# Editing a minibinder against a CENP-V/GFA domain-containing protein

The target was a CENP-V/GFA domain-containing protein from Alphaproteobacteria.

Target sequence: MRYRCEAAPKLTVHCYCTDCRKLSGTGHSTHTVFDEDAFVLTGEVTEYVKTADSGRTINRRFCPVCGSPVFHTRTAMEGLVVIRTSTLDTPEAVKPTRAIYVSRAVSWDTVDTSLQCFEEMTPQAPQG

Starting binder sequence: GLSPDEAQWYRLAFDVARRAGVMDDFMERLERKVKNGEPLTPEERRRFHARVDEPMRDLMVDDQ

Co-folded model of the target and the binder:
């Protein structure tokens, strides 16, 4: 399978949450969001569809030749696609701007502190 | 004002809020404030996050 993206990415982030760590095979995953209209897919993909304990459904897509995870979609987020940034042919063309769930980072996978870093999705205000 | 990187995040978050069906008059007012470079109050930030954190997590996090 091959893909290309015909418009600018909407966001690139590093995610250090436990799930992304386990699914990436290292200490974090890097994701780039595109409008699905800008995402052009050629060839076949292998799909894995799962309903998480939350009740939310994710459709993971893999290259059928090498098994690499390539992108996912959510039924709740029609019109957006999230790619594994490492699968871009020109990964230097995008730039991560944010690191999320850094509270879950493991020590051997150092967080780039030049980025905006968040303990979770966003800064949490004290509870009132 | 917001940095270009912060603005990029907010633009996606409002887009996600629309797709998730959680935009209302309050959220549209916030979007205009962000586009105009106006700062959000702590209460505005709290209400914003309460609306968008779950759908943004849903999009960005590849949970099991």
């Amino acid at each position: 399978m091959r893909y290309r993206c015909e418009a600018a990415p909407k966001l690139t982030v590093h995610c250090y949450c436990t799930d992304c760590r386990k699914l990436s095979g290292t200490g974090h995953s890097t994701h780039t969001v595109f409008d699905e209209d800008a995402f052009v897919l050629t060839g076949e993909v292998t799909e894995y569809v799962k309903t998480a304990d939350s009740g939310r459904t994710i459709n993971r897509r893999f290259c059928p030749v090498c098994g690499s995870p390539v992108f996912h979609t959510r039924t709740a987020m029609e019109g957006l696609v999230v790619i594994r940034t490492s699968t871009l042919d020109t990964p230097e063309a995008v730039k991560p701007t944010r690191a999320i769930y850094v509270s879950r980072a493991v020590s051997w996978d150092t967080v780039d502190t030049s980025l905006q870093c968040f303990e979770e999705m966003t800064p949490q205000a004290p509870q009132g | 004002g917001l940095s270009p990187d912060e603005a990029q995040w907010y633009r996606l978050a409002f887009d996600v809020a629309r797709r998730a069906g959680v935009m209302d008059d309050f959220m549209e007012r916030l979007e205009r404030k962000v586009k105009n470079g106006e700062p959000l109050t702590p209460e505005e930030r709290r209400r914003f996050h309460a609306r968008v954190d779950e759908p943004m997590r849903d999009l960005m996090v590849d949970d099991q």

All structures and outcomes described here were predicted computationally, and none was measured experimentally.

## Trial 1: p.Gln8Asp/p.Leu59Lys

Grafting p.Gln8Asp/p.Leu59Lys onto the starting design, the incumbent, greatly loosened its predicted grip on the target. Binder Gln8 had hydrogen-bonded to target Thr97 and the Lys10 backbone, while binder Leu59 had nestled against target Val33, Met77, Leu80 and Val82. The variant could not be placed reliably and was dropped. A charged lysine probably suited that greasy patch poorly, although either edit could have been responsible.

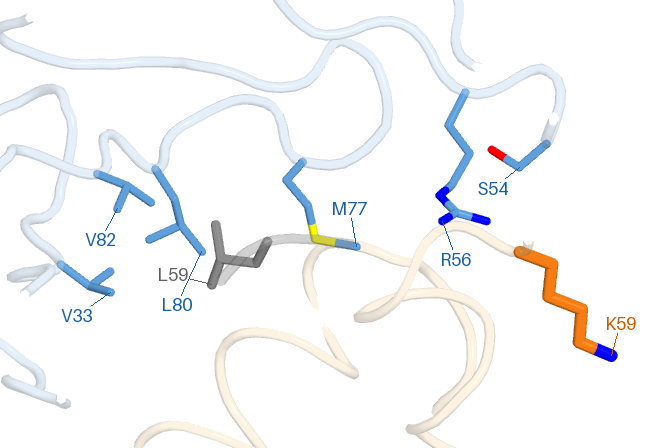
Binder p.Leu59Lys is overlaid on the earlier pose, old side chain gray and new orange, with target residues including Val33, Met77, Leu80 and Val82 in blue. Only one of the repeated predictions is pictured each time, with dashes for its possible hydrogen bonds; only those that persist from model to model count as bonds in the text.

## Trial 2: p.Trp9His

With p.Trp9His, the binder was predicted to bind less avidly, so the incumbent stayed. In the binder's first helix, Trp9 had contacted target Leu11, Arg98, Met121 and Thr122. Histidine kept only Arg98, adding a hydrogen bond to it. That bond apparently could not repay the nonpolar packing surrendered by the smaller, more polar ring.

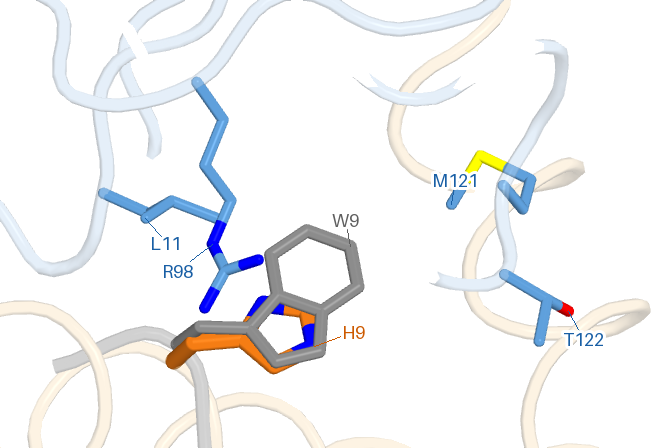
Binder p.Trp9His is shown with target Leu11, Arg98, Met121 and Thr122.

## Trial 3: p.Asp5His/p.Trp9Thr

When the binder took on p.Asp5His/p.Trp9Thr, its modelled engagement was severely impaired, and the pair was discarded. Binder Asp5 had rested on target Thr97, but the variant had no dependable pose for comparison. Threonine plausibly covered too little of the surface under binder Trp9, though its effect was not isolated.

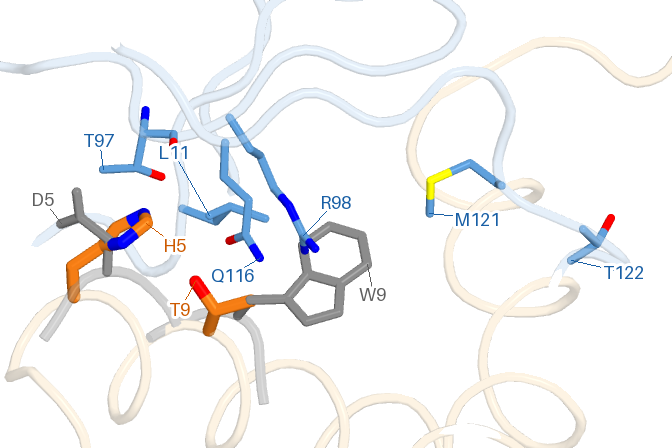
Binder p.Asp5His/p.Trp9Thr is shown with target Leu11, Thr97, Arg98 and Met121.

## Trial 4: p.Asp58Met

The p.Asp58Met variant was set against the incumbent, and its computed binding was about the same, so it was not adopted. In the binder's third helix, methionine gave up a salt bridge to target Arg56 but packed against Arg56 and Arg74, keeping the backbone hydrogen bond to Arg74. Binder Glu54 also lost its bridge to target Arg56, suggesting that charge pairing there was dispensable.

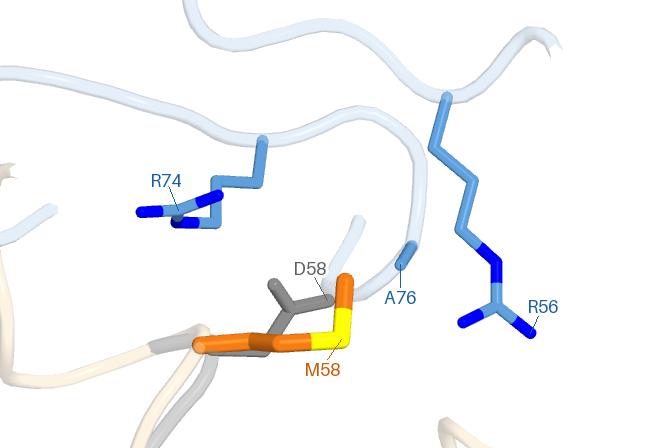
Binder p.Asp58Met is shown with target Arg56, Arg74 and Ala76.

## Trial 5: p.Leu12His

Introducing p.Leu12His sharply weakened the incumbent's predicted grip, and leucine was retained. From the first helix, binder Leu12 had packed against target Lys10, Leu11 and Val33. No trustworthy arrangement emerged with histidine, whose polar ring probably matched these aliphatic side chains poorly.

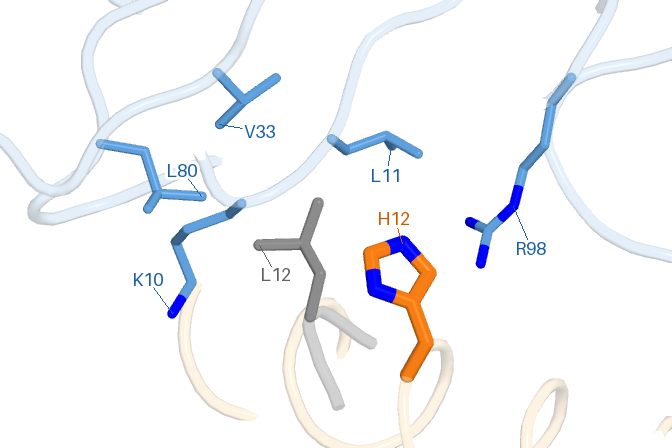
Binder p.Leu12His is shown with target Lys10, Leu11, Val33 and Leu80.

## Trial 6: p.Gln8Trp/p.Asp62Met

With p.Gln8Trp/p.Asp62Met, the binder was expected to bind far less avidly, and neither edit was kept. Asp62, in the binder's terminal loop, had formed salt bridges with target Arg60 and Arg84, which neutral methionine could not reproduce. Tryptophan might also have crowded target Lys10 and Leu11. The variant's placement was uncertain, and these explanations could not be separated.

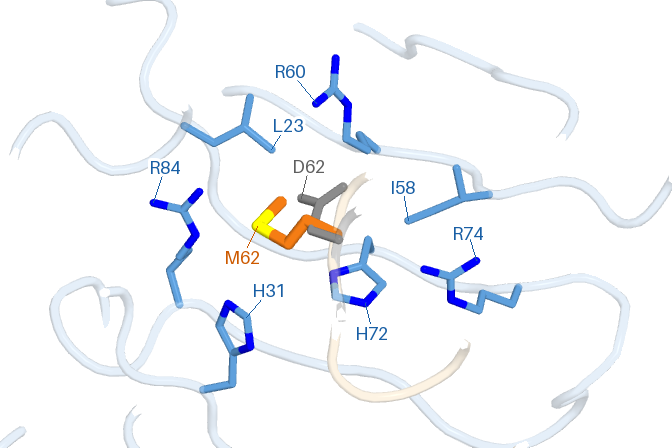
Binder p.Asp62Met is shown with target Ile58, Arg60, His72 and Arg84.

## Trial 7: p.Leu12Asp

Once the binder carried p.Leu12Asp, its predicted engagement was badly impaired, leaving the incumbent in place. No reliable complex was obtained. Although target Lys10 offered a positive charge nearby, burying a carboxylate against target Leu11 and Val33 probably cost more than any attraction could return.

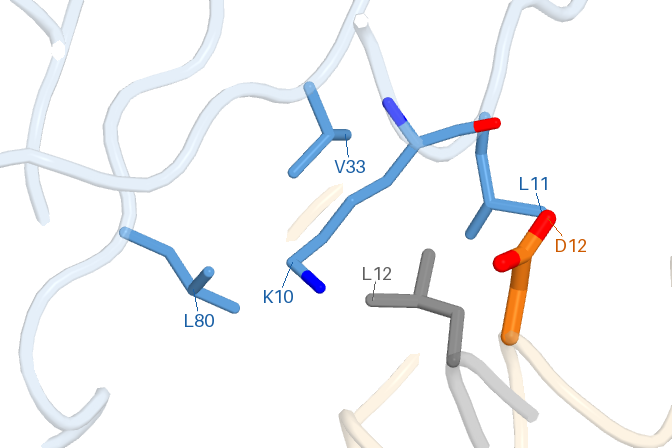
Binder p.Leu12Asp is shown with target Lys10, Leu11, Val33 and Leu80.

## Trial 8: p.Asp5Glu/p.Leu12Pro

Compared with the incumbent, the p.Asp5Glu/p.Leu12Pro variant had far inferior computed binding and was rejected. Its contacts could not be assigned with confidence. Glutamate preserved the charge beside target Thr97, whereas proline removed leucine's nonpolar reach and could have distorted the binder's first helix. Proline was thus the likelier cause, although it was not tried alone.

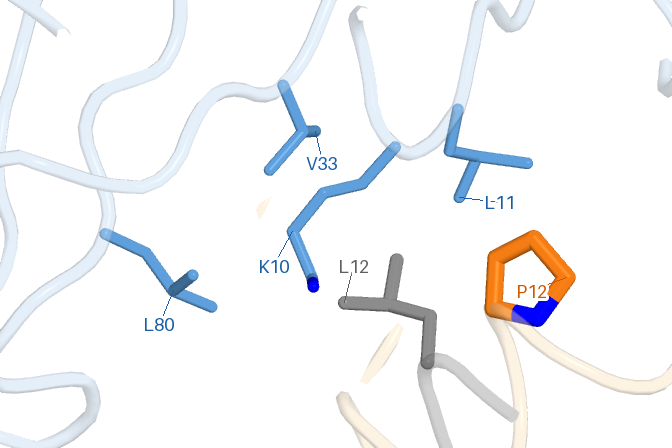
Binder p.Leu12Pro is shown with target Lys10, Leu11, Val33 and Leu80.

## Trial 9: p.Leu59Ala

Grafting p.Leu59Ala onto the incumbent greatly loosened its modelled grip, so leucine stayed. The variant found no convincing position on the target. Alanine introduced no charge, which suggested that binder position 59 needed enough hydrophobic bulk to fill the space among target Val33, Met77, Leu80 and Val82.

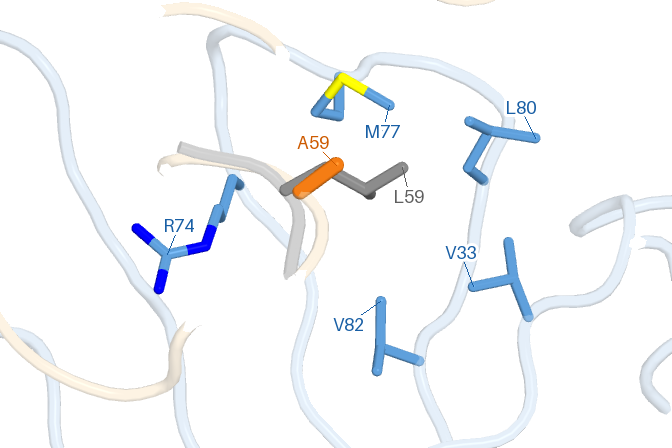
Binder p.Leu59Ala is shown with target Val33, Met77, Leu80 and Val82.

## Trial 10: p.Asp63Asn

With p.Asp63Asn, the binder was predicted to bind much as before, and the incumbent stood. The neutral amide in the binder's loop lost a salt bridge to target Arg74 but kept the contact with target Asp19 and the backbone hydrogen bond to target Arg60. New packing elsewhere, on target Met121 and Pro123, may have offset the loss.

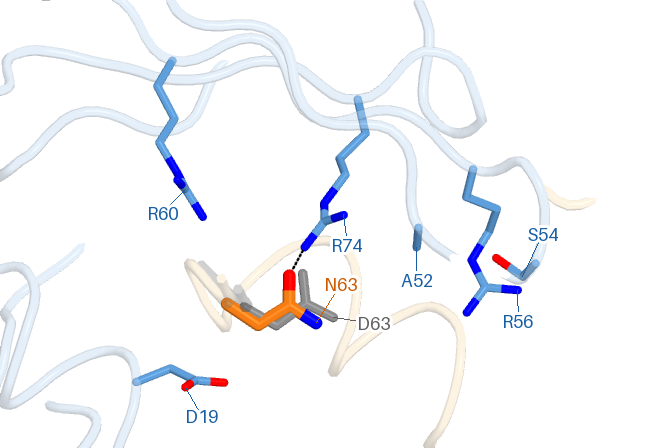
Binder p.Asp63Asn is shown with target Asp19, Arg60 and Arg74.

## Trial 11: p.Gln64Asn

When the binder took on p.Gln64Asn, its expected engagement was essentially preserved, and the edit was not carried forward. The binder's terminal glutamine had touched target Leu23 and made a backbone hydrogen bond to target Lys50. The shorter asparagine bonded to target Arg60 instead, apparently an even exchange.

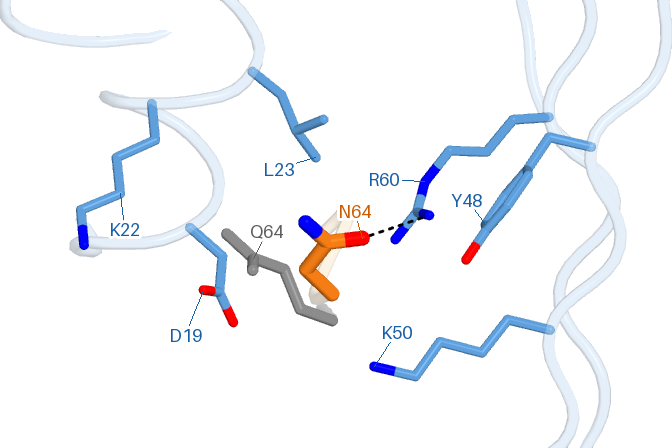
Binder p.Gln64Asn is shown with target Leu23, Lys50 and Arg60.

## Trial 12: p.His49Tyr/p.Met60Phe

The p.His49Tyr/p.Met60Phe variant was set against the incumbent, proved superior in predicted binding, and replaced it. In the third helix, binder Tyr49 kept histidine's contact with target Thr122 and also reached Pro123. Binder Phe60 lost methionine's backbone hydrogen bond to target His31 but extended its packing from target Val13 and Val33 to His31, Ile100 and Met121. The larger side chains probably filled the interface more completely, but neither edit could be credited alone.

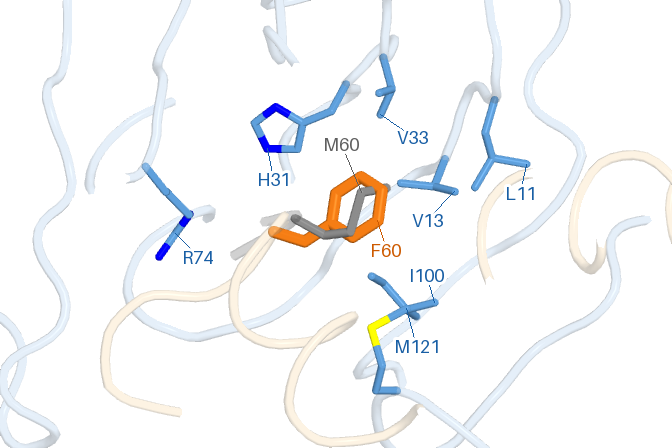
Binder p.Met60Phe is shown with target Val13, His31, Val33, Ile100 and Met121.

## Trial 13: p.Phe60Trp

Adding p.Phe60Trp to the new incumbent drastically loosened its predicted grip, and phenylalanine was kept. Tryptophan touched the same target residues, but binder Leu59 lost target Val33 and binder Arg57 stopped packing against target Tyr101. The bulkier ring may have displaced its neighbours. Other contacts were gained, however, so the contacts did not fully explain so large a decline.

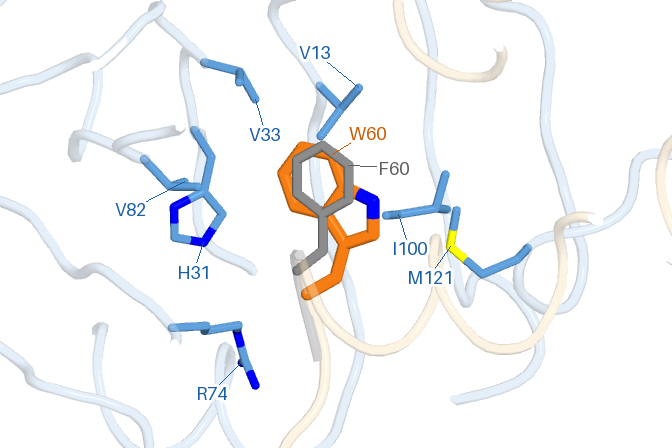
Binder p.Phe60Trp is shown with target Val13, His31, Val33, Ile100 and Met121.

## Trial 14: p.Trp9Tyr

With p.Trp9Tyr, the binder was expected to bind more avidly, and it became the incumbent. Tyrosine lay against target Leu11 and Arg98 while giving up Met121. Histidine had lost Leu11, so an aromatic ring able to reach that residue seemed important. Why tyrosine surpassed tryptophan was less clear: binder Asp53 gained packing on target Thr122, but binder Gln8 lost its hydrogen bond to the target Lys10 backbone.

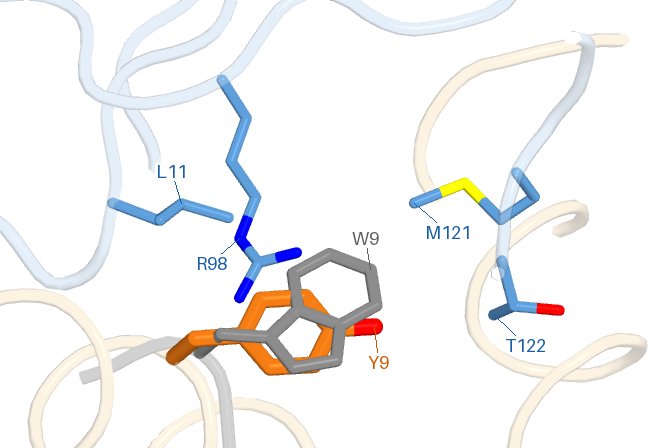
Binder p.Trp9Tyr is shown with target Leu11, Arg98, Met121 and Thr122.

## Trial 15: p.Glu6Asp

Once the binder took on p.Glu6Asp, its modelled engagement was enhanced, and the edit joined the incumbent. Glu6, in the binder's first helix, had made no lasting contact with the target. Aspartate formed a salt bridge with target Arg98 and a hydrogen bond with target Gln116. Since the charge was unchanged, the shorter, less flexible side chain probably held its carboxylate in a more useful place.

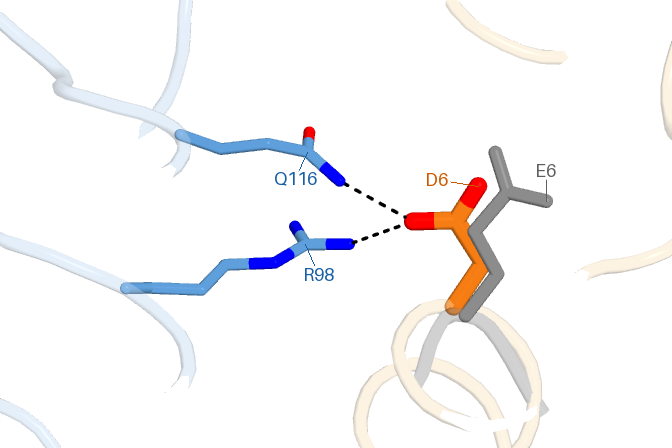
Binder p.Glu6Asp is shown with target Arg98 and Gln116.

## Trial 16: p.Asp58Ile/p.Val61His

Set against the incumbent, the p.Asp58Ile/p.Val61His variant was practically indistinguishable in computed binding and was not adopted. Binder Ile58 traded the salt bridge with target Arg56 for packing against Arg56 and Met77, echoing the tolerance for methionine. In the loop, binder His61 retained valine's contacts with target Cys17 and Tyr101 and its backbone hydrogen bond to Arg74.

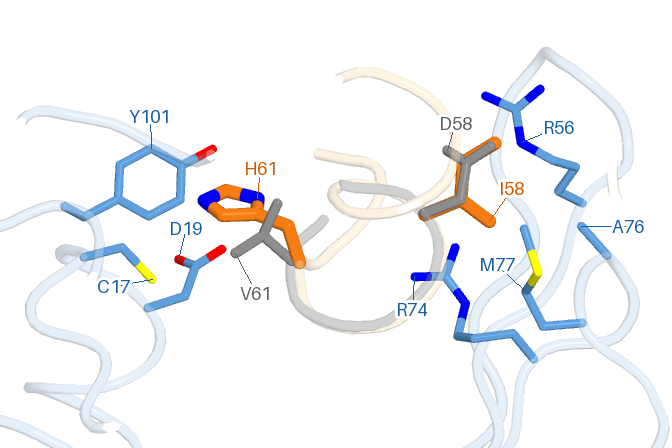
Binder p.Asp58Ile/p.Val61His is shown with target Cys17, Arg56, Arg74, Met77 and Tyr101.

## Trial 17: p.Arg19Lys/p.Phe60His

Grafting p.Arg19Lys/p.Phe60His onto the incumbent greatly weakened its predicted grip, and both edits were dropped. No credible pose remained. In the first helix, binder Arg19 had paired with target Asp35, hydrogen-bonded to the Glu78 backbone and lain against Gly79 and Leu80. Lysine kept the charge without arginine's branched bonding group, while histidine brought polarity to a largely hydrophobic site. Either change could have contributed.

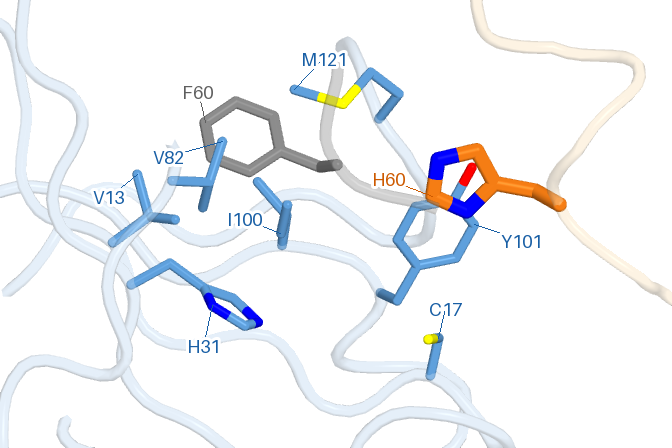
Binder p.Phe60His is overlaid on the earlier pose with target Val13, His31, Val82, Ile100 and Met121.

## Trial 18: p.Arg19Tyr

With p.Arg19Tyr, the binder was predicted to bind less avidly, so arginine remained. Tyrosine covered target Met77, Gly79 and Leu80 but lost the salt bridge to Asp35 and the hydrogen bond to the Glu78 backbone. Packing alone apparently replaced only part of arginine's contribution.

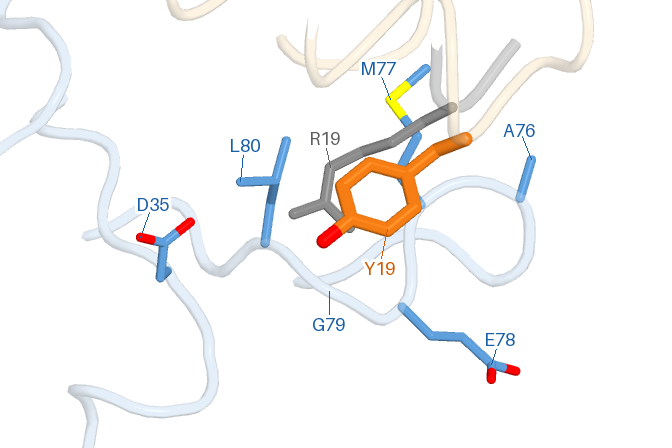
Binder p.Arg19Tyr is shown with target Asp35, Met77, Glu78, Gly79 and Leu80.

## Trial 19: p.Arg19Val

When the binder took on p.Arg19Val, its computed engagement was severely impaired, and the incumbent was retained. Valine reached only target Met77. It lost arginine's polar bonds and also the packing on target Gly79 and Leu80 that tyrosine had preserved, which plausibly explained the steeper decline.

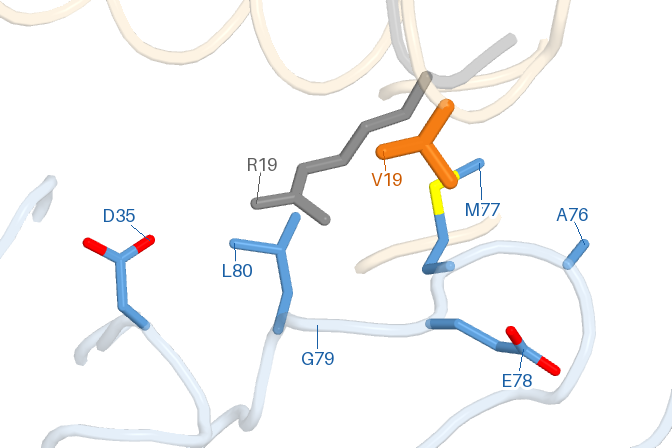
Binder p.Arg19Val is shown with target Asp35, Met77, Glu78, Gly79 and Leu80.

## The design with p.Glu6Asp/p.Trp9Tyr/p.His49Tyr/p.Met60Phe

The best design overall carried the edits from trials 12, 14 and 15. Its predicted binding was far better than that of the starting design, and its interface was modelled with confidence.

Final binder sequence: GLSPDDAQYYRLAFDVARRAGVMDDFMERLERKVKNGEPLTPEERRRFYARVDEPMRDLFVDDQ

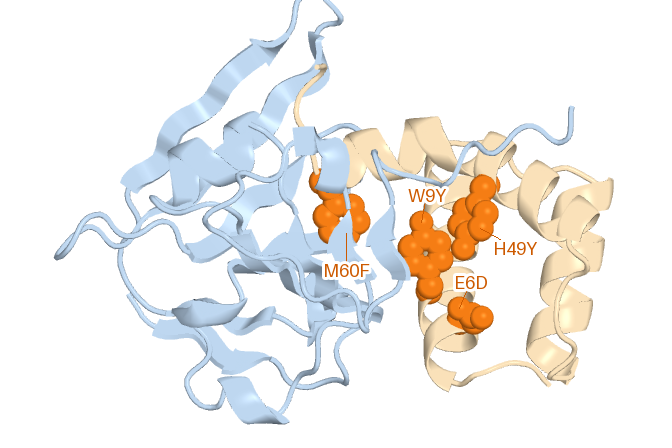
The whole final complex is shown with the target pale blue, the binder pale orange and the side chains that differ from the start as orange spheres.

## What the target wanted from a binder

The predictions favored a closely fitted hydrophobic core: binder Leu12 against target Leu11 and Val33, and binder Leu59 against target Val33, Met77, Leu80 and Val82. Binder Phe60, over target Val13 and Ile100, was favored jointly with binder Tyr49 beside target Thr122 and Pro123. Binder position 9 did best with tyrosine spanning target Leu11 and Arg98.

Around this core, the predictions favored well-placed charges, with binder Asp6 meeting target Arg98 and binder Arg19 meeting target Asp35. Binder Asp62 ended among target Lys50, Arg60 and Arg74, although its contribution was never isolated. Binder positions 58, 61, 63 and 64 tolerated the replacements tried.

The changes to avoid in the binder, by these predictions, were polar or charged residues at position 12, a small side chain at 59, histidine at 9, an oversized ring at 60 and loss of arginine at 19.